# Shaping a minibinder against a YceI-like protein

The target is a lipid/polyisoprenoid-binding YceI-like domain-containing protein from Actinomycetota.

Target sequence: MTVAAFSVVPARSQVRIEARSNVHPIHLRADGLEGEVEVEAGPDGRPELATAAPRGRLSLRVERLRGGNPLEDVELQRQVDGARFPTIEGVLSAVEPLPGAASCYRLRGVVDFRGVARACAGEVALEEDGEGLRLRGEAVFDIRDFGMEPPRVLLLRVEPEVRVTVDLVLEPRP

Starting minibinder, 76 residues: NDEAERLLDGLERIYERLEEAFEEAFPGEDDFDEELIEDDDGNLVLHVRAEDGNEEFFAFTPEEDRILRRVAEALQ

The predicted pose of the binder on its target:
Amino acid sequence: MTVAAFSVVPARSQVRIEARSNVHPIHLRADGLEGEVEVEAGPDGRPELATAAPRGRLSLRVERLRGGNPLEDVELQRQVDGARFPTIEGVLSAVEPLPGAASCYRLRGVVDFRGVARACAGEVALEEDGEGLRLRGEAVFDIRDFGMEPPRVLLLRVEPEVRVTVDLVLEPRP
Amino acid sequence: NDEAERLLDGLERIYERLEEAFEEAFPGEDDFDEELIEDDDGNLVLHVRAEDGNEEFFAFTPEEDRILRRVAEALQ
């Protein structure tokens, strides 16, 4: 099999976003991620993400991001401006193997958030899971690069640097 | 959430009022330490300290006090 396509299983895939604040840590979560990725069979028959023409995309509806506190969640939704920009979109552009770690990669791509597209990078690990795959990754972002002011409520001030962790369940496309 | 929306709207109005007070009390300053405390009667007061060491205490109307307490409770 030269190239195989895999689809994200929305209900079993999630993103976590962590930020610091002057009061308490901020933890946001969402499920319902959609997307696709193409892989090739590596020399050993294992799935290989680092190809000459990598293809992948990931999409998240901002309305699904929640921290659980009603005030913080409303402020978050105001700041992400979901009425104008209902999704965060990522498109893969380059993949490199990480030295010294099998099935781990550095990804580069473009993230479109709040109508602003930025080149971004992150690291992922790819695992086989039966006939499917599991992809776990993380990246660090500064939300001000996308024109977003850090949320605040009362004296709560959230730092603009956020750590994003994704955990994707992937199934073969028919 | 209707209550969360109303509380955030109320909080925005409080901040807009405080902005004018800050400009009057701390002309030229833009970095502050802020703390919400209670006075001897149990009313909320905002204690503000600028980088130059100047301090001010800002009182709230009864309506503002109620909004601030509801927000603080909701953030728990």
């Amino acid at each position: 099999m030269t190239v195989a396509a895999f689809s994200v299983v929305p209900a079993r895939s999630q993103v976590r976003i962590e930020a610091r604040s002057n009061v308490h840590p901020i933890h946001l979560r969402a499920d319902g991620l959609e997307g696709e990725v193409e892989v090739e069979a590596g020399p050993d028959g294992r799935p290989e993400l680092a190809t000459a023409a990598p293809r992948g995309r990931l999409s998240l509806r901002v309305e699904r991001l929640r921290g659980g506190n009603p005030l913080e969640d409303v402020e978050l939704q105001r700041q992400v401006d979901g009425a104008r920009f209902p999704t965060i979109e990522g498109v893969l552009s380059a993949v490199e193997p990480l030295p010294g770690a099998a099935s781990c990669y550095r990804l580069r791509g473009v993230v479109d958030f709040r109508g602003v597209a930025r080149a971004c990078a992150g690291e992922v690990a790819l695992e086989e899971d039966g006939e499917g795959l599991r992809l776990r990754g993380e990246a660090v972002f500064d939300i001000r690069d996308f024109g977003m002011e850090p949320p605040r409520v009362l004296l709560l001030r959230v730092e603009p640097e956020v750590r994003v962790t994704v955990d994707l369940v992937l199934e073969p496309r028919p | 959430n209707d209550e969360a929306e109303r509380l955030l709207d109320g909080l925005e109005r409080i901040y807009e009022r405080l902005e004018e007070a800050f400009e009057e009390a701390f002309p030229g300053e833009d970095d502050f330490d802020e703390e919400l405390i209670e006075d001897d009667d149990g009313n909320l007061v905002l204690h503000v300290r600028a980088e130059d060491g100047n301090e001010e205490f800002f009182a709230f109307t009864p309506e503002e006090d109620r909004i601030l307490r509801r927000v603080a409770e909701a953030l728990q």

The target's site has two parts: a helical stretch bearing P70, L71, E72, V74, E75 and R78, just after N69, and a loop bearing R152, V153, L154, L155 and R157. All structures here are modeled, and every outcome is predicted from them rather than measured. Replacements always refer to the binder, and each trial builds on the current lead, the best design so far.

## 1. E34D/A74T

Binder E34, on the first strand, grazes target L155. Binder A74, on the second helix, touches target L71 and makes a backbone hydrogen bond to N69. What does E34D/A74T do?

Prediction: It ranks worse than the start. D34 forms a salt bridge with target R157, and T74 adds target P70, gains that leave the decline unexplained.

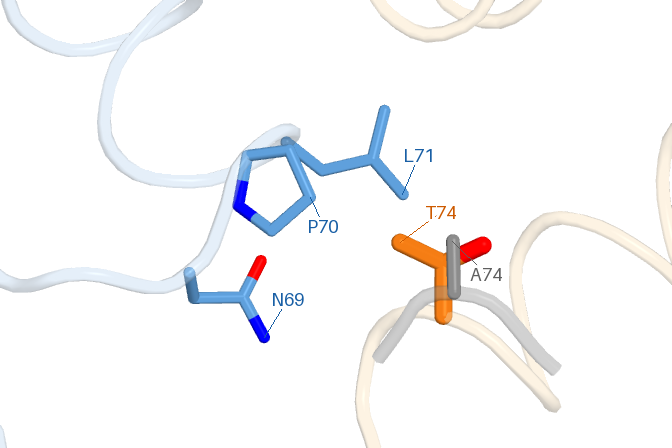
A74T beside target N69, P70 and L71, with the old side chain gray, the new one orange and target residues blue. Dashes in these pictures mark polar contacts in a single prediction; the text goes by what most predictions agree on, which may be fewer bonds.

## 2. N1S/E12F

The binder's terminal N1 brushes target P70 and V74, while E12, on its first helix, just reaches target R78. How does N1S/E12F fare?

Prediction: Predicted affinity falls sharply, and no reliable pose emerges. Losing an acid near arginine may contribute.

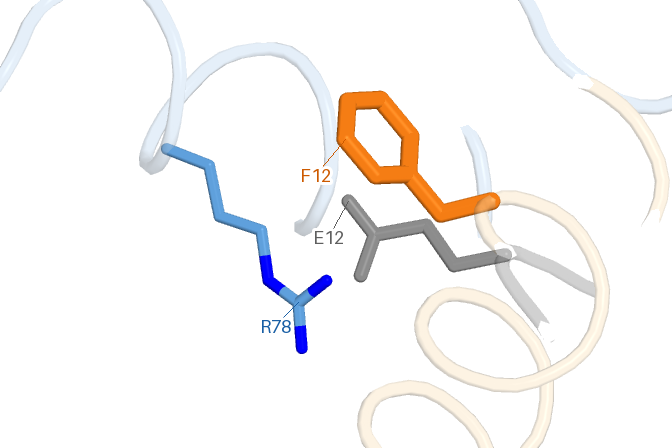
E12F beside target R78.

## 3. L8F/A72E

Binder L8, on the first helix, nestles among target L71, V74, E75, R78 and V153. Second-helix A72 grazes target L154. What follows from L8F/A72E?

Prediction: The design ranks far worse and cannot be placed confidently. Phenylalanine may be too bulky for leucine's niche.

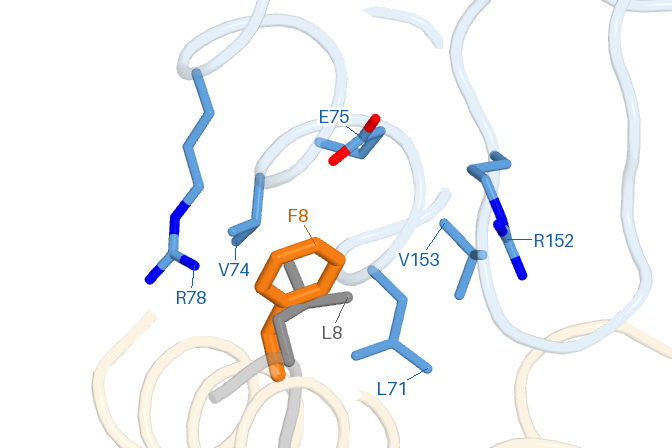
L8F among target L71, V74, E75, R78 and V153.

## 4. L8A/E34Q

With binder L8 in that same niche and E34 skimming target L155, what about L8A/E34Q?

Prediction: Predicted affinity decreases. The pose changes: A8 has no stable contact, while Q34 meets target V23 and L155 and hydrogen-bonds to the loop's backbone. Alanine is probably too small an anchor.

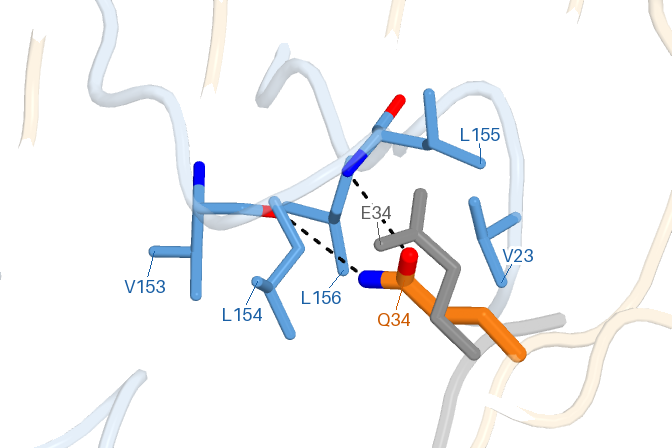
E34Q near target V23, V153 and L155, with the old binder overlaid on the new pose.

## 5. E35Q/A74D

Binder strand residue E35 brushes target L155, and A74 contacts target N69 and L71. Where does E35Q/A74D rank?

Prediction: It ranks about the same. Neither new residue holds a contact, and binder A4 and L75 lose target L71. The contacts do not explain this tolerance.

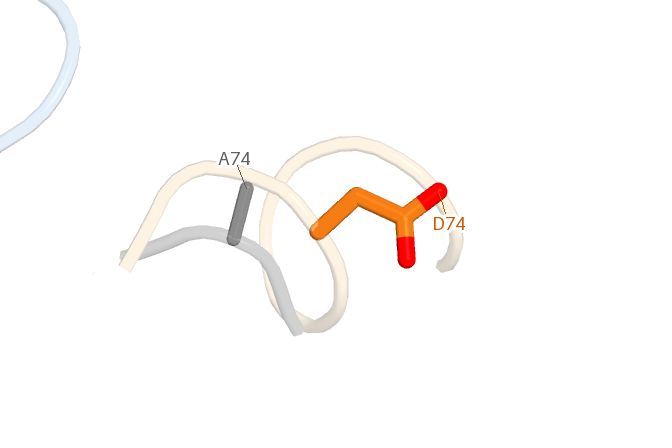
A74D, with the old binder overlaid on the new pose and no target residue near enough to draw.

## 6. Y15R/E19D

On the binder's first helix, Y15 rests against target L154 and hydrogen-bonds to its backbone, while E19 has no regular partner. What does Y15R/E19D bring?

Prediction: Predicted affinity rises, making this the current lead. D19 forms a salt bridge with target R152, perhaps offsetting the like charge that R15 puts nearby. Binder L18 and L36 gain contacts with the target loop, while binder V71 and L75 lose some.

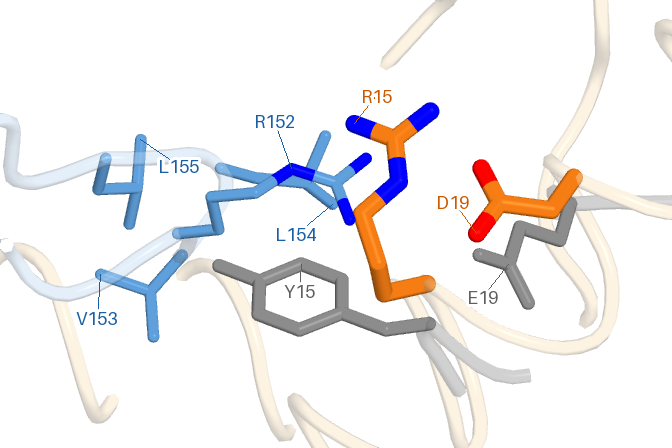
Y15R/E19D beside target R152, V153, L154 and L155.

## 7. V71W/A72F

On the binder's second helix, V71 touches target L71 and L155, and A72 grazes the latter. How does V71W/A72F compare?

Prediction: It ranks far worse. W71 reaches target L71, V153, L154 and L156, but binder L75 loses target L71 and binder L18 loses target L154. The added bulk may displace useful packing.

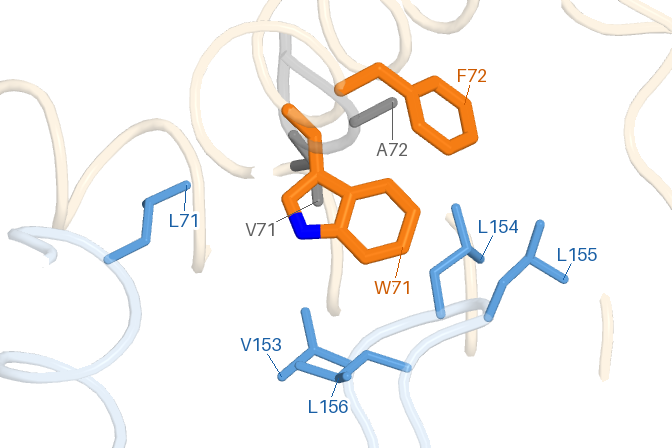
V71W/A72F near target L71 and V153 through L156.

## 8. N1I/L11W

Binder N1 skims target P70 and V74, and first-helix L11 leans on target V153. What happens with N1I/L11W?

Prediction: Predicted affinity falls. I1 holds no contact and W11 adds target L154, but binder E5 loses its bonds to target R78 and binder A4 leaves target V74. The large ring may nudge the helix aside.

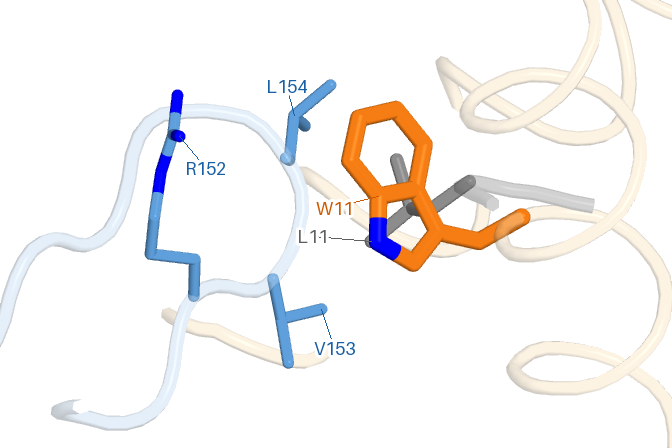
L11W beside target R152, V153 and L154.

## 9. E12H/E34K

Binder E12 and E34 lightly touch target R78 and L154, respectively. What comes of E12H/E34K?

Prediction: The pair ranks worse. H12 finds no stable partner, and K34 sits near target R152, suggesting charge repulsion.

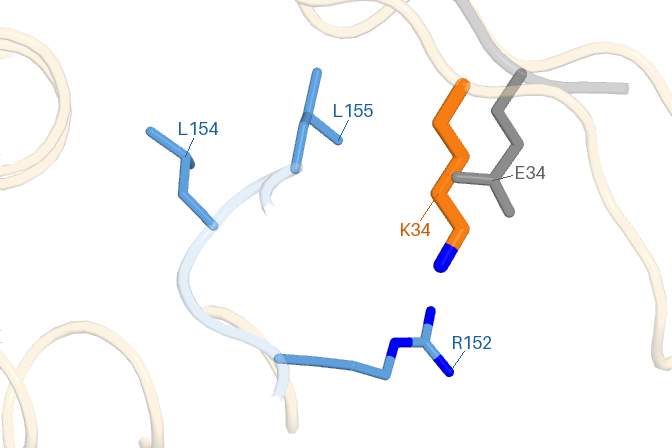
E34K near target R152, L154 and L155.

## 10. A4S/L75F

Binder A4, on the first helix, contacts target P70, L71 and V74. Second-helix L75 touches target L71, L155 and L156, with a backbone hydrogen bond to target H24. How does A4S/L75F do?

Prediction: Predicted affinity decreases steeply, leaving the pose uncertain. Serine may suit the nonpolar patch poorly, or phenylalanine may crowd it.

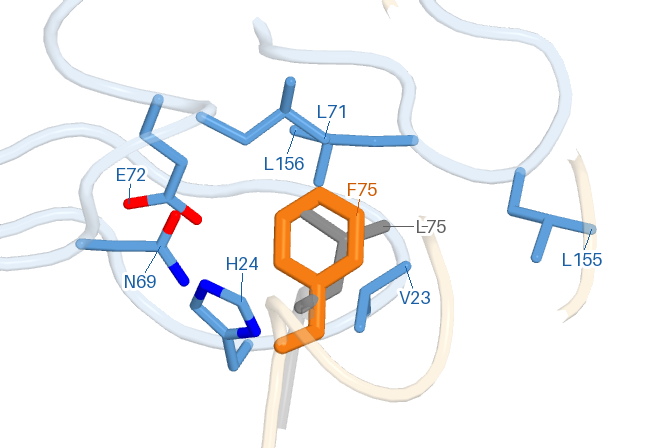
L75F near target H24, L71, L155 and L156.

## 11. L8K/F60Y

Binder L8 lies against target L71, V74, E75 and R78, while binder loop residue F60 grazes target L154. What about L8K/F60Y?

Prediction: This design ranks far worse, with no dependable pose. Burying lysine's charge is a likely cause.

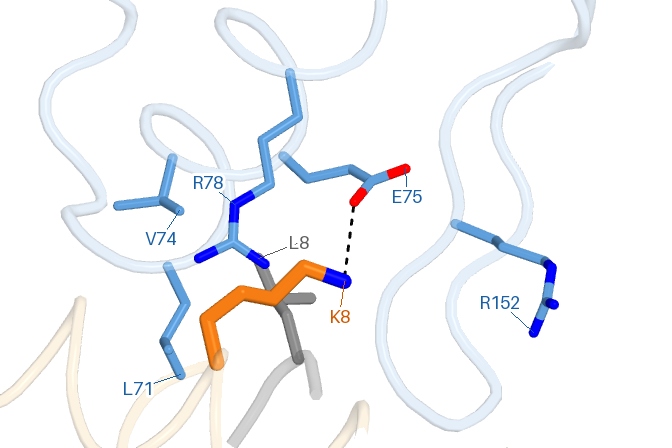
L8K among target L71, V74, E75 and R78.

## 12. F22Y/L68V

Binder F22, on the first helix, has no lasting target contact, and second-helix L68 touches target L154. Where does F22Y/L68V land?

Prediction: It ranks better and becomes the current lead. Y22 remains unengaged and V68 keeps target L154. Binder E34 gains target L155 and a salt bridge to R157, and binder L7 gains target L71, though binder L18 and L36 lose loop contacts. The benefit may come indirectly, through repacking.

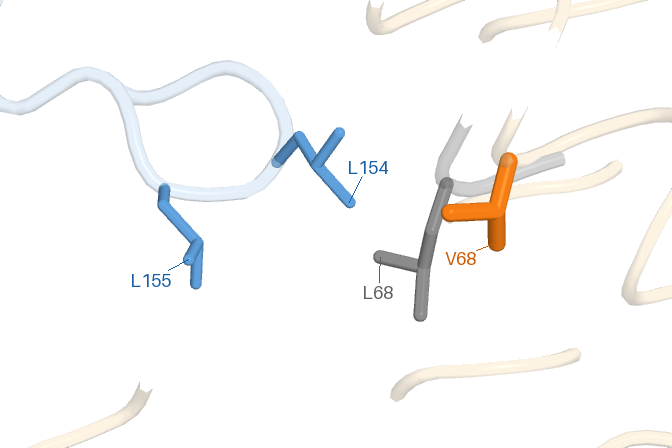
L68V beside target L154 and L155.

## 13. A4F/E12D

Binder A4 sits against target P70, L71 and V74, and E12 now forms a salt bridge with target R78. What does A4F/E12D do?

Prediction: Predicted affinity increases, and both replacements join the current lead. Both positions keep their partners, though binder L7, L8 and L75 shed some packing. Phenylalanine plausibly covers the nonpolar patch more fully, but its effect cannot be separated from aspartate's.

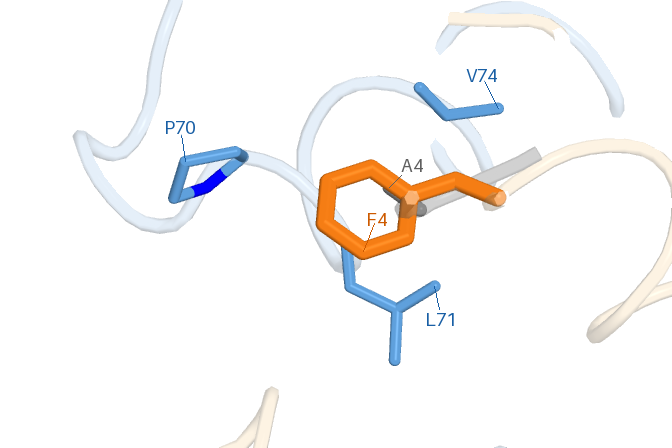
A4F against target P70, L71 and V74.

## 14. F32E/E34Y

On the binder's first strand, F32 has no stable target partner, while E34 touches target L155 and pairs with R157. How does F32E/E34Y fare?

Prediction: Predicted affinity falls sharply. In an altered pose, E32 bonds to target N22 and R157, and Y34 lies across target V23 and the loop. These contacts apparently cannot replace the earlier arrangement.

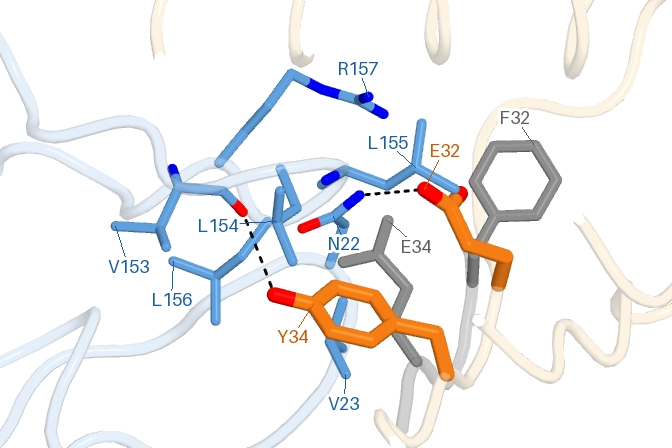
F32E/E34Y near target N22, V23, L155 and R157, with the old binder overlaid on the new pose.

## 15. E5V/R15Q

Binder E5, on the first helix, touches target V74 and forms a salt bridge with R78. Binder R15 lies against target R152 and hydrogen-bonds to the L154 backbone. What follows from E5V/R15Q?

Prediction: The ranking is essentially unchanged. V5 only grazes target V74, and Q15 still touches target R152. Relief from repulsion may balance the lost bonds.

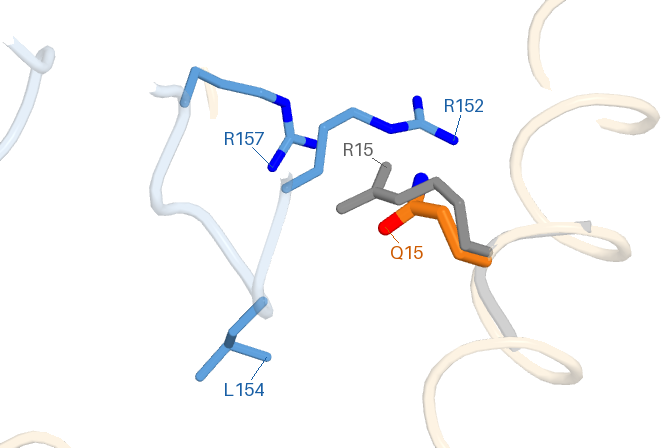
R15Q near target R152, L154 and R157.

## 16. E5V/T61S

Binder E5 engages target V74 and R78, while binder loop residue T61 holds no contact. And E5V/T61S?

Prediction: Predicted affinity stays about level. V5 skims target V74 and S61 remains unengaged. The lost salt bridge seems dispensable, perhaps because binder D9 and D12 also pair with target R78.

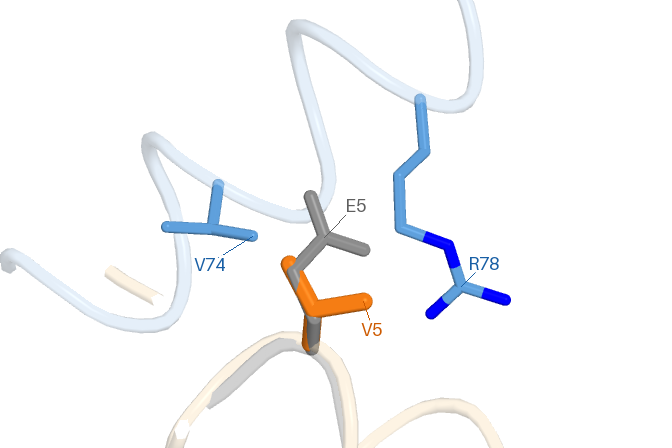
E5V beside target V74 and R78.

## 17. F4W/E34A

Binder F4 covers target P70, L71 and V74, and E34 meets target L155 and R157. Where does F4W/E34A rank?

Prediction: It ranks far worse. The pose shifts, leaving W4 on target V74 alone and A34 on target V23. An oversized ring, the missing salt bridge or both could be responsible.

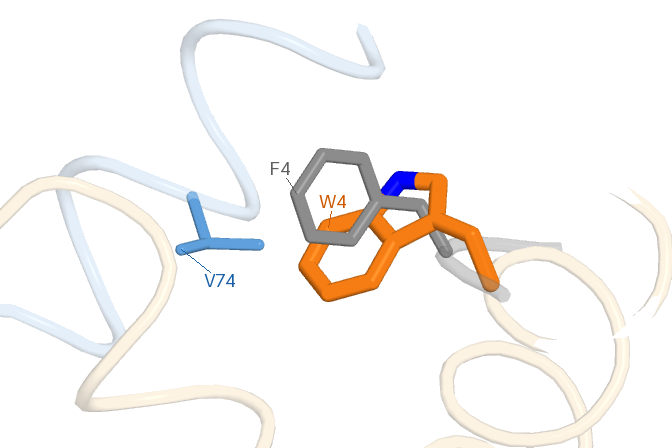
F4W beside target V74, with the old binder overlaid on the new pose.

## What does this target want?

The best design comes from trial 13. It carries Y15R/E19D, F22Y/L68V and A4F/E12D, and ranks far better than the start, with a confidently modeled interface.

Final sequence: NDEFERLLDGLDRIRERLDEAYEEAFPGEDDFDEELIEDDDGNLVLHVRAEDGNEEFFAFTPEEDRIVRRVAEALQ

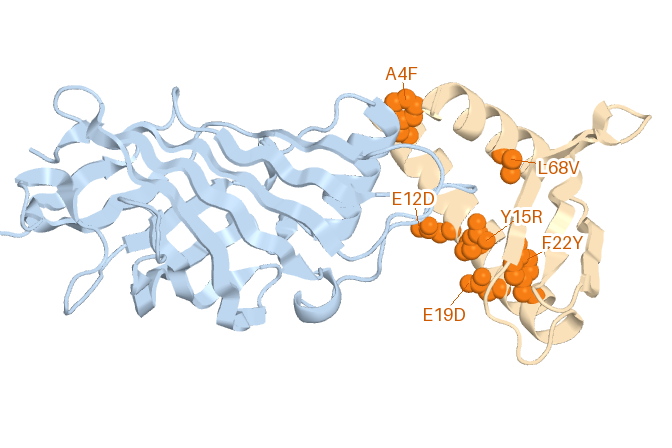
The final complex, with the target pale blue, the binder pale orange and side chains changed from the start as orange spheres.

The predictions favor a closely fitted nonpolar center. Binder F4 and L8 cover the target helix around L71 and V74. Binder L11, L36 and V68 meet the target loop around L154, and binder V71 and L75 span both surfaces.

Around that center they favor acids facing arginines: binder D9 and D12 at target R78, and binder E34 at target R157. Binder positions 5, 15 and 74 appear more forgiving, and the salt bridge first made by binder D19 is absent from the final interface.

Because replacements come in pairs, individual blame remains an inference. Still, the predictions argue against swapping binder L8 for a small, aromatic or charged residue, giving up glutamate at binder position 34, or placing tryptophan at 4, 11 or 71 or phenylalanine at 75.